# Substitutions in a minibinder against a bacterial glycoside hydrolase

Target sequence, from a bacterial glycoside hydrolase: MVKQENNKMKSRGKSVDKKREKAPEKTVEFTYTAPDAKKVFLAGEFNSWDTRSVPMKKDKKGVWKIKIKLTPGRYEYKFFADDVWVESLPGAEFSYNPFGSQNFIHWVK

Starting minibinder, 91 residues: SEAERLIERFLEDAETEEEVREAAEEFVRLAAEGKMTYRDLGRLVRGLRELVPEDTYEEAMGERARYEVMGIPVVEAVREVFSIILRYLEQ

A model of the two together, with the target as the first chain:
């Protein structure tokens, strides 16, 4: 019968809400054309560069695809195809990673 | 090079958990001395393909590749690869 008191704790909700302000996720599709590849994975900042956690699927035209959800921001990524990093994506924006090769850049608006 | 010769001997000769632990210490020392590159480590891991189960090989290849793109010193990637091999052998 005694009510629990709703005290004025500075709840984690207020601080956490500022930290987690509404940055809605967007569905982003990544594609890579490699009809002869047997397996392709997407890796990047969003999955700690894990080379196995995001498998892609190849369509009838030899195009590998995956859709993932990302909040707005800048993401560096690469494709991992048949146990090798893909080092060239014509026309893609890139930056250099610490060992001097290219990481590709995707902007989620 | 010294790394290439060590890799060839390891892939030809090592069979037991103890032999693999000894090899790990040698590779770690070589890498800590700056005498082993990610290219060398890639060669080592590719040589494992026929020597360990497929999932062990894929884990080693993937972790080596991940460490490389993150710019982690190669000695740490060597430790991780040998940890993966030893985990399989300890089963």
């Amino acid at each position: 019968m005694v009510k629990q008191e709703n005290n004025k704790m500075k709840s984690r909700g207020k601080s956490v809400d500022k930290k987690r302000e509404k940055a809605p996720e967007k569905t982003v599709e990544f594609t890579y054309t490699a009809p002869d590849a047997k397996k392709v994975f997407l890796a990047g900042e969003f999955n700690s560069w894990d080379t196995r956690s995001v498998p892609m699927k190849k369509d009838k035209k030899g195009v590998w695809k995956i859709k993932i959800k990302l909040t707005p921001g800048r993401y560096e990524y690469k494709f991992f195809a048949d146990d090798v990093w893909v080092e060239s994506l014509p026309g893609a924006e890139f930056s250099y990673n610490p060992f001097g090769s290219q990481n590709f850049i995707h902007w989620v608006k | 090079s010294e790394a290439e010769r060590l890799i060839e001997r390891f892939l030809e000769d090592a069979e037991t958990e103890e032999e693999v632990r000894e090899a790990a210490e040698e590779f770690v020392r070589l890498a800590a001395e700056g005498k082993m590159t990610y290219r060398d480590l890639g060669r080592l891991v590719r040589g494992l393909r026929e020597l360990v189960p497929e999932d062990t090989y894929e884990e080693a290849m993937g972790e080596r590749a991940r460490y490389e793109v993150m710019g982690i010193p190669v000695v740490e990637a060597v430790r991780e690869v040998f940890s993966i091999i030893l985990r399989y052998l300890e089963q």

The site combined the target's aromatic W49, F80, W85 and F99 with its charged K39, R52 and D83. The binder met it mainly through helix 4, with R49 reaching over from helix 3. All structures and changes in binding were computed, not measured.

Each trial was compared with the parent, the best design up to that point, and its substitutions were dropped unless noted. They came in pairs, so individual effects could only be inferred.

## Trial 1

E59->Y and R66->H altered helix 4 of the binder, where E59 had rested against target R52 and R66 against target W49. The variant looked like a much worse binder in the prediction. It could not be placed reliably. Tyrosine removed a negative charge beside an arginine, and histidine may have been too short to cover the tryptophan.

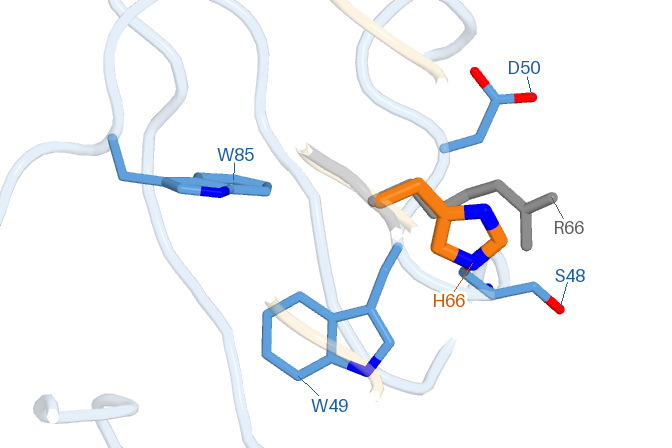
R66->H overlaid on the parent's pose near target S48, W49, D50 and W85, with the old side chain gray, the new one orange and target residues blue. The close-ups each come from a single predicted structure, whose polar contacts are dashed; the text goes by what most predictions agree on, which may be fewer bonds.

## Trial 2

D55->G replaced a binder residue with no consistent target contact, and E58->D shortened the salt-bridge partner of target K39. Per the model, the pair probably lowered affinity sharply. No dependable arrangement emerged. Aspartate may have fallen short of the lysine, or glycine may have loosened helix 4.

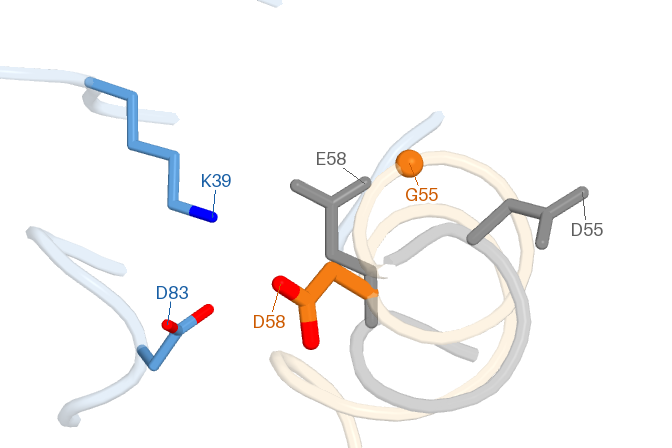
D55->G and E58->D overlaid on the parent's pose, with target K39 and D83.

## Trial 3

Next came A65->I and R66->Q. Binder A65 had nestled against target F80 and W85, hydrogen-bonding to the latter through backbone, while R66 lay on target W49. With these substitutions, the complex was expected to be far less stable. Its geometry was uncertain, but branched isoleucine plausibly crowded a spot where the helix ran close to the target.

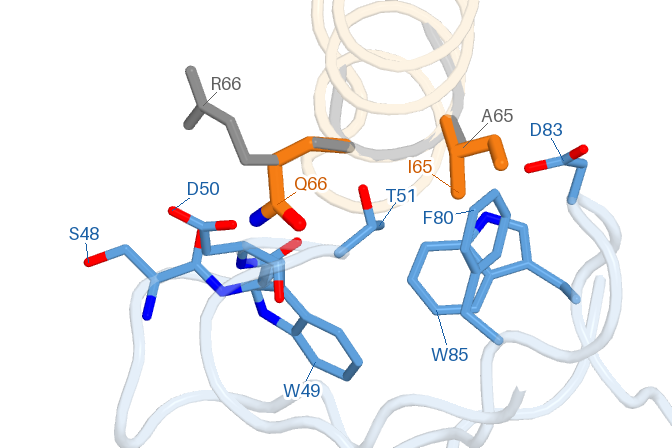
A65->I and R66->Q overlaid on the parent's pose, with target W49, F80 and W85 among the residues drawn.

## Trial 4

E59->Q and E68->N neutralized binder glutamates that had touched target R52 and F99, respectively. In this variant, the predicted interaction was greatly weakened. No convincing complex formed in the model. Glutamine nearly matched glutamate in shape, so lost charge at 59 was one suspect, and shorter reach at 68 another.

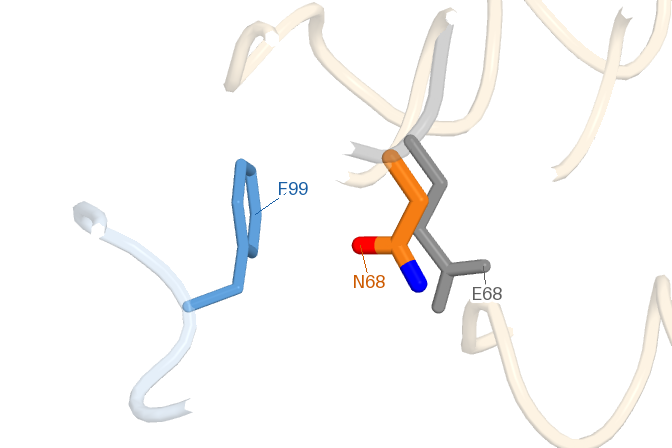
E68->N beside target F99.

## Trial 5

V69->P changed a binder residue lying against target W49 and W85, and V74->L one in helix 5 without lasting target contact. The binder was now predicted to engage the target much more readily, and this variant became the parent.

P69 kept both tryptophan contacts and added a backbone hydrogen bond to target N103, while L74 stayed off the interface. Binder R66 gained a hydrogen bond to the backbone of target S48, although the E58 salt bridge to target K39 and the E59 packing against target R52 were lost. Proline's rigid ring may have suited the flat tryptophans and shaped the end of helix 4.

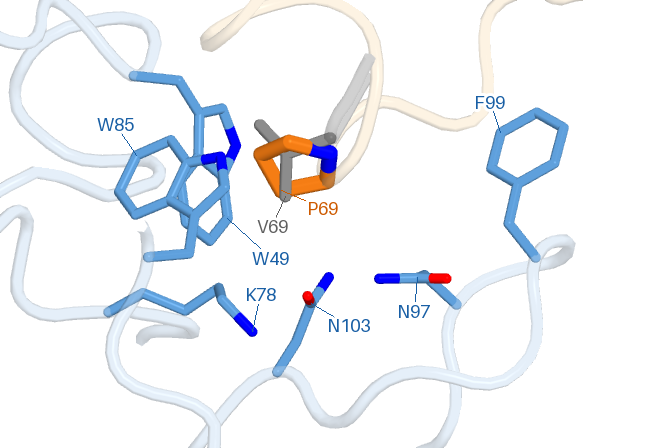
V69->P with target W49, K78, W85, N97, F99 and N103.

## Trial 6

E58->R reversed a binder charge that now only grazed target R52, and P69->T replaced the ring against target W49 and W85. This looked like a far worse binder in the model. Its position was unresolved. Arginine may have been repelled by target K39 and R52, and threonine brought a hydroxyl to an aromatic surface.

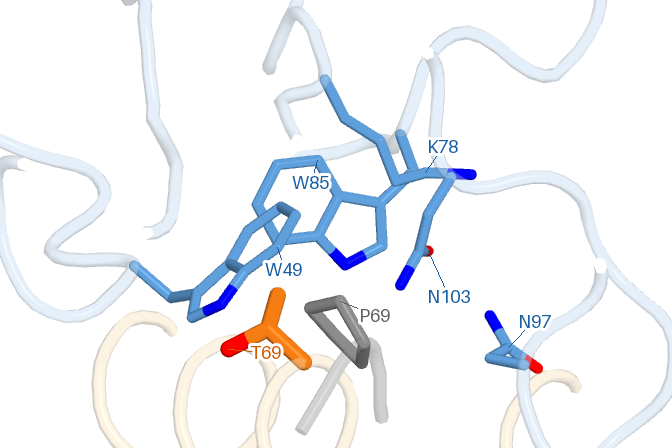
P69->T overlaid on the parent's pose, with target W49, K78, W85, N97 and N103.

## Trial 7

R66->I removed the binder arginine that bonded to target S48 and covered W49, while I72->Y enlarged a loop residue skimming target F99. The model suggested a steep drop in affinity. It offered no trustworthy placement. Isoleucine's side chain could not donate a hydrogen bond, which may have contributed.

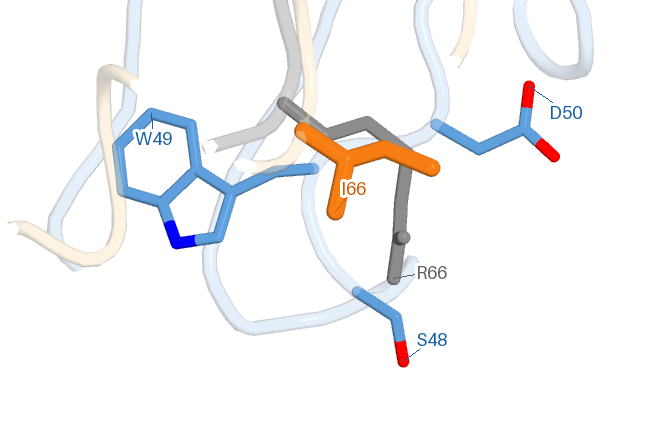
R66->I overlaid on the parent's pose, with target S48, W49 and D50.

## Trial 8

T56->V changed a binder position without steady target contact, and P69->A trimmed the residue against target W49 and W85. The resulting complex was predicted to be less stable. A69 still touched both tryptophans, kept the backbone hydrogen bond to target N103 and added one to N97; V56 remained uninvolved. The contacts did not explain the loss, though alanine offered less surface and rigidity than proline.

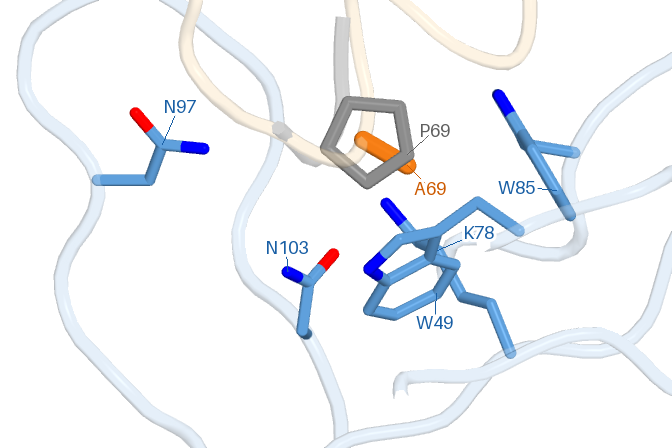
P69->A with target W49, K78, W85, N97 and N103.

## Trial 9

R49->Q neutralized the binder's salt-bridge partner for target D83, which also sat near the positive target K39. A65->G removed the methyl group against target F80 and W85. The computed interaction was severely weakened. No reliable structure resulted. Any relief from repulsion seemed outweighed by losing the salt bridge, or by glycine's poorer packing and greater flexibility.

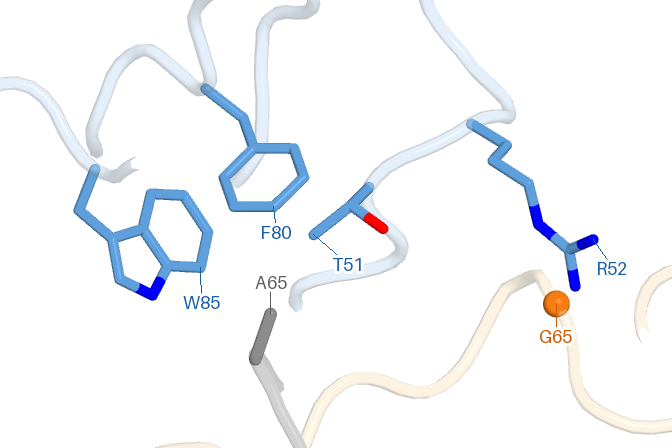
A65->G overlaid on the parent's pose, with target T51, R52, F80 and W85.

## Trial 10

E19->D altered helix 2 of the binder, away from the interface, and R64->S shortened a side chain that brushed target D83. The variant was predicted to bind much more readily and became the parent.

Neither new residue held a target contact, but the binder settled differently and its E68 gained a hydrogen bond to target S101. Removing the bulky arginine may have allowed that adjustment, although a role for D19 could not be excluded.

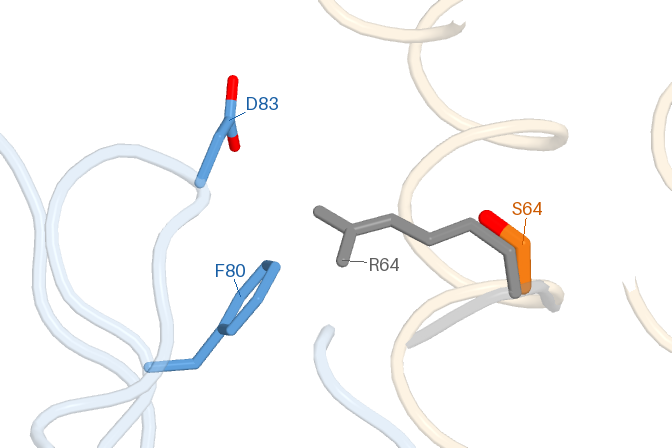
R64->S near target F80 and D83.

## Trial 11

Y57->I replaced a binder tyrosine that lay against target D83 and hydrogen-bonded to it. G71->D added charge to a loop position just reaching target P98 and F99. The modelled variant looked like a much poorer binder. Where it sat was unclear. Isoleucine lacked the hydroxyl, and aspartate may have suited neither the loop's shape nor its nonpolar neighbours.

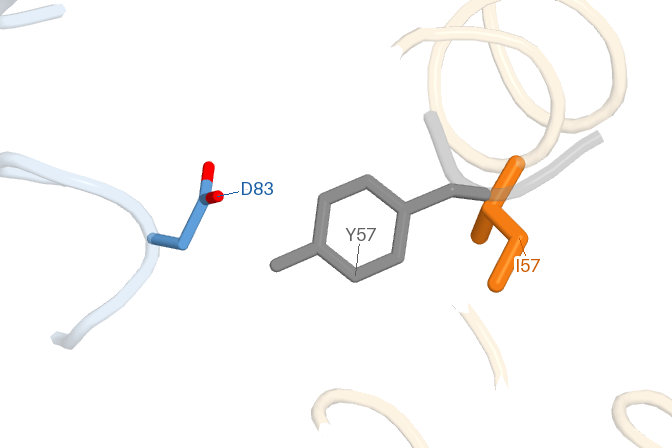
Y57->I overlaid on the parent's pose, beside target D83.

## Trial 12

P69->V restored the binder's original residue against target W49 and W85, and S83->E changed a helix 5 position with no stable target contact. Per the model, affinity probably fell substantially.

V69 retained the tryptophan contacts and the backbone bond to target N103, and binder E83 stayed clear. However, the binder moved and its E68 lost the bond to target S101. Since valine also allowed the N103 bond, any advantage of proline more likely lay in positioning the helix.

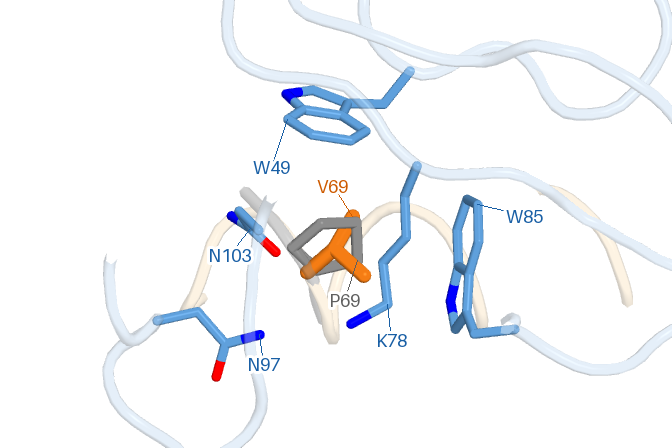
P69->V with target W49, K78, W85, N97 and N103.

## Trial 13

E68->W replaced the binder's hydrogen-bond partner for target S101, and P73->K changed a loop residue lightly touching target F99. The complex was expected to be much less stable.

W68 lay against target W85, F99 and S101, with a hydrogen bond to S101 and a backbone one to N97, while K73 held no contact. But the binder was displaced: R49 lost its salt bridge to target D83, and A65 its packing against target W85. The large ring may have won local contacts at the expense of the overall fit.

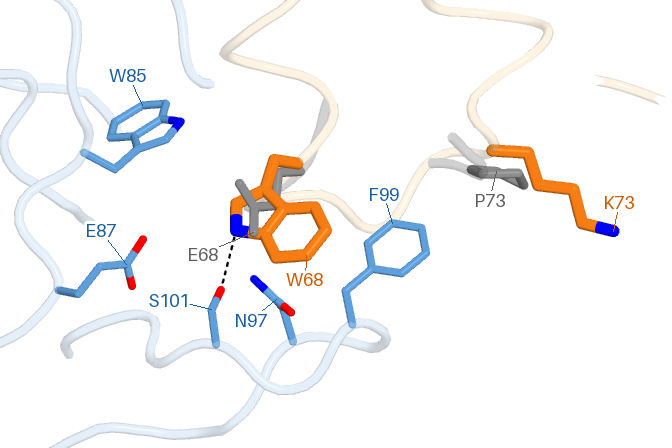
E68->W and P73->K with target W85, E87, N97, F99 and S101.

## Trial 14

E59->D shortened a binder acid in marginal contact with target R52, and M61->L replaced a residue resting on target F80 and D83. The predicted interaction was strengthened, and the variant became the parent.

D59 formed a salt bridge with target R52, and L61 kept the methionine's contacts. The shorter acid seemed to place its charge better, though the less flexible leucine could also have helped.

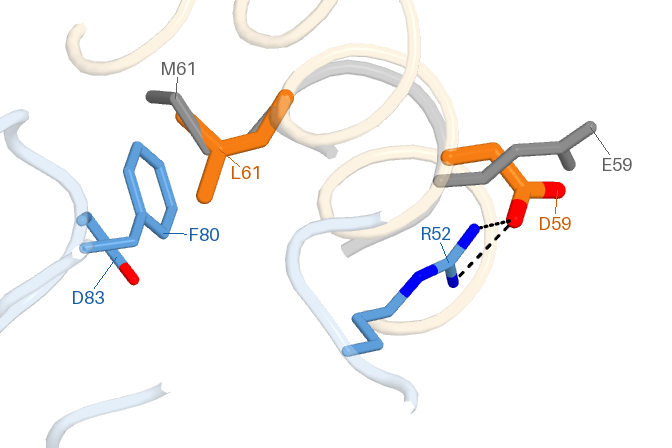
E59->D and M61->L with target R52, F80 and D83.

## Trial 15

R49->N removed the binder's salt bridge to target D83, and I72->F enlarged the loop residue at the edge of target F99. The variant was predicted to bind far less readily. The model found no settled arrangement. As with glutamine earlier, a neutral amide at 49 probably could not replace arginine's charge and reach.

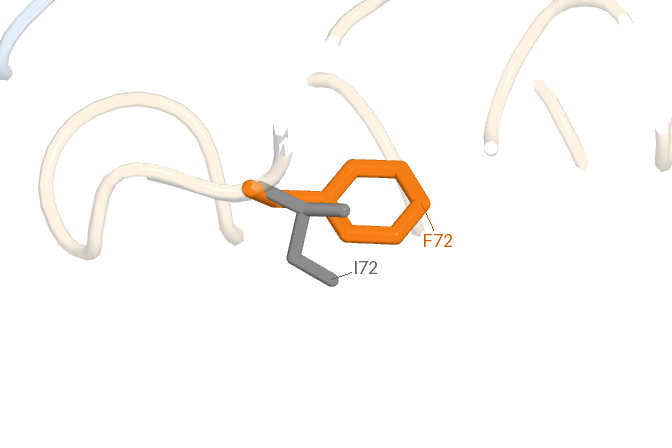
I72->F overlaid on the parent's pose, with no target residue close enough to draw.

## Trial 16

R46->Q changed a helix 3 residue of the binder leaning on target V84, and E58->R reversed the charge skirting target R52. In the prediction, this looked like a much worse binder. Its placement was doubtful. E58->R had now accompanied large losses with different partners, consistent with repulsion, but R46->Q may have shared the blame.

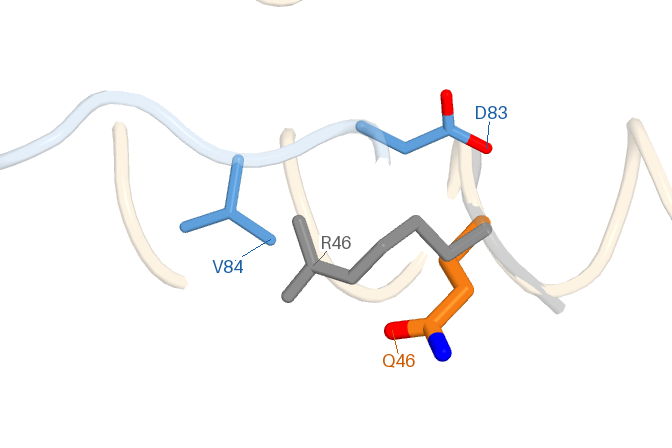
R46->Q overlaid on the parent's pose, with target D83 and V84.

## Trial 17

E68->R replaced the binder acid bonded to target S101, and I72->N made the residue bordering target F99 polar. Modelled affinity dropped steeply. No credible binding geometry appeared. Arginine could not accept a hydrogen bond as glutamate did, and asparagine may have unsettled the loop.

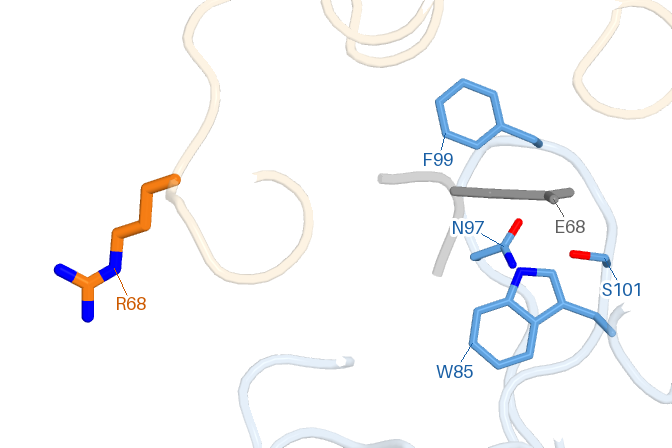
E68->R overlaid on the parent's pose, with target W85, N97, F99 and S101.

## Trial 18

R66->T and P69->S put small hydroxyl-bearing residues into helix 4 of the binder. R66 had engaged target S48 and W49, while P69 touched target W49, K78 and W85 and bonded through backbone to N103. The complex was predicted to be far less stable. It lacked a well-defined structure, plausibly because both substitutions stripped cover from target W49.

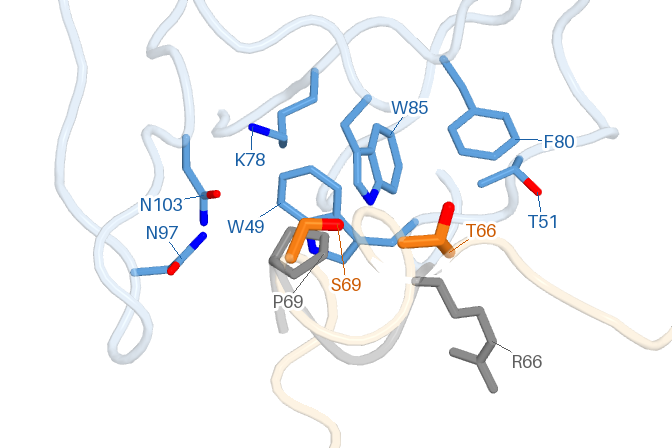
R66->T and P69->S overlaid on the parent's pose, with target W49, K78, W85 and N103 among the residues drawn.

## What the target wanted

The best design came from trial 14 and carried E19->D, E59->D, M61->L, R64->S, V69->P and V74->L. It was predicted to bind far better than the start, with a confidently modelled interface.

Final sequence: SEAERLIERFLEDAETEEDVREAAEEFVRLAAEGKMTYRDLGRLVRGLRELVPEDTYEDALGESARYEPMGIPLVEAVREVFSIILRYLEQ

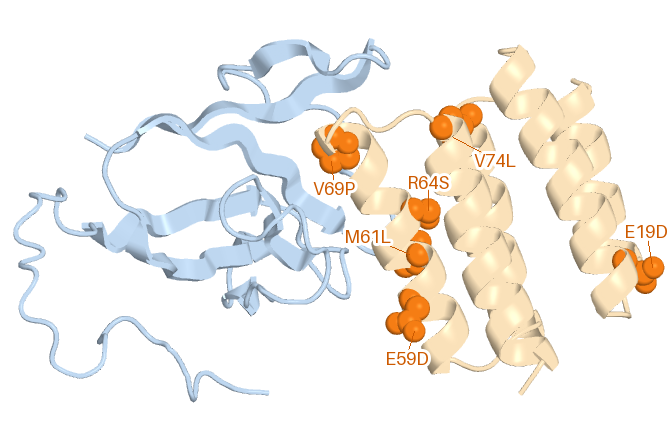
The final complex, with the target pale blue, the binder pale orange and side chains differing from the start as orange spheres.

The predictions favored a close fit of helix 4 to the target's aromatic residues: alanine at binder position 65 against F80 and W85, rigid proline at 69 against W49 and W85, and leucine at 61 against F80. Binder M70, Y38 and R46 added contacts with target W49, F99 and V84, respectively.

Around this core, they favored matched polar partners: binder R49 and Y57 for target D83, binder D59 for target R52, binder E68 for target S101, and binder R66 for target W49 and the S48 backbone. Small serine at binder position 64 appeared compatible with that fit.

With the caveat that no substitution was tested alone, the predictions argued against positive charge at binder position 58, neutral residues at 49 or 59, shorter side chains at 66, isoleucine or glycine at 65, and replacing E68 or P69. They also disfavored added bulk that gained local contacts while displacing the rest of the interface.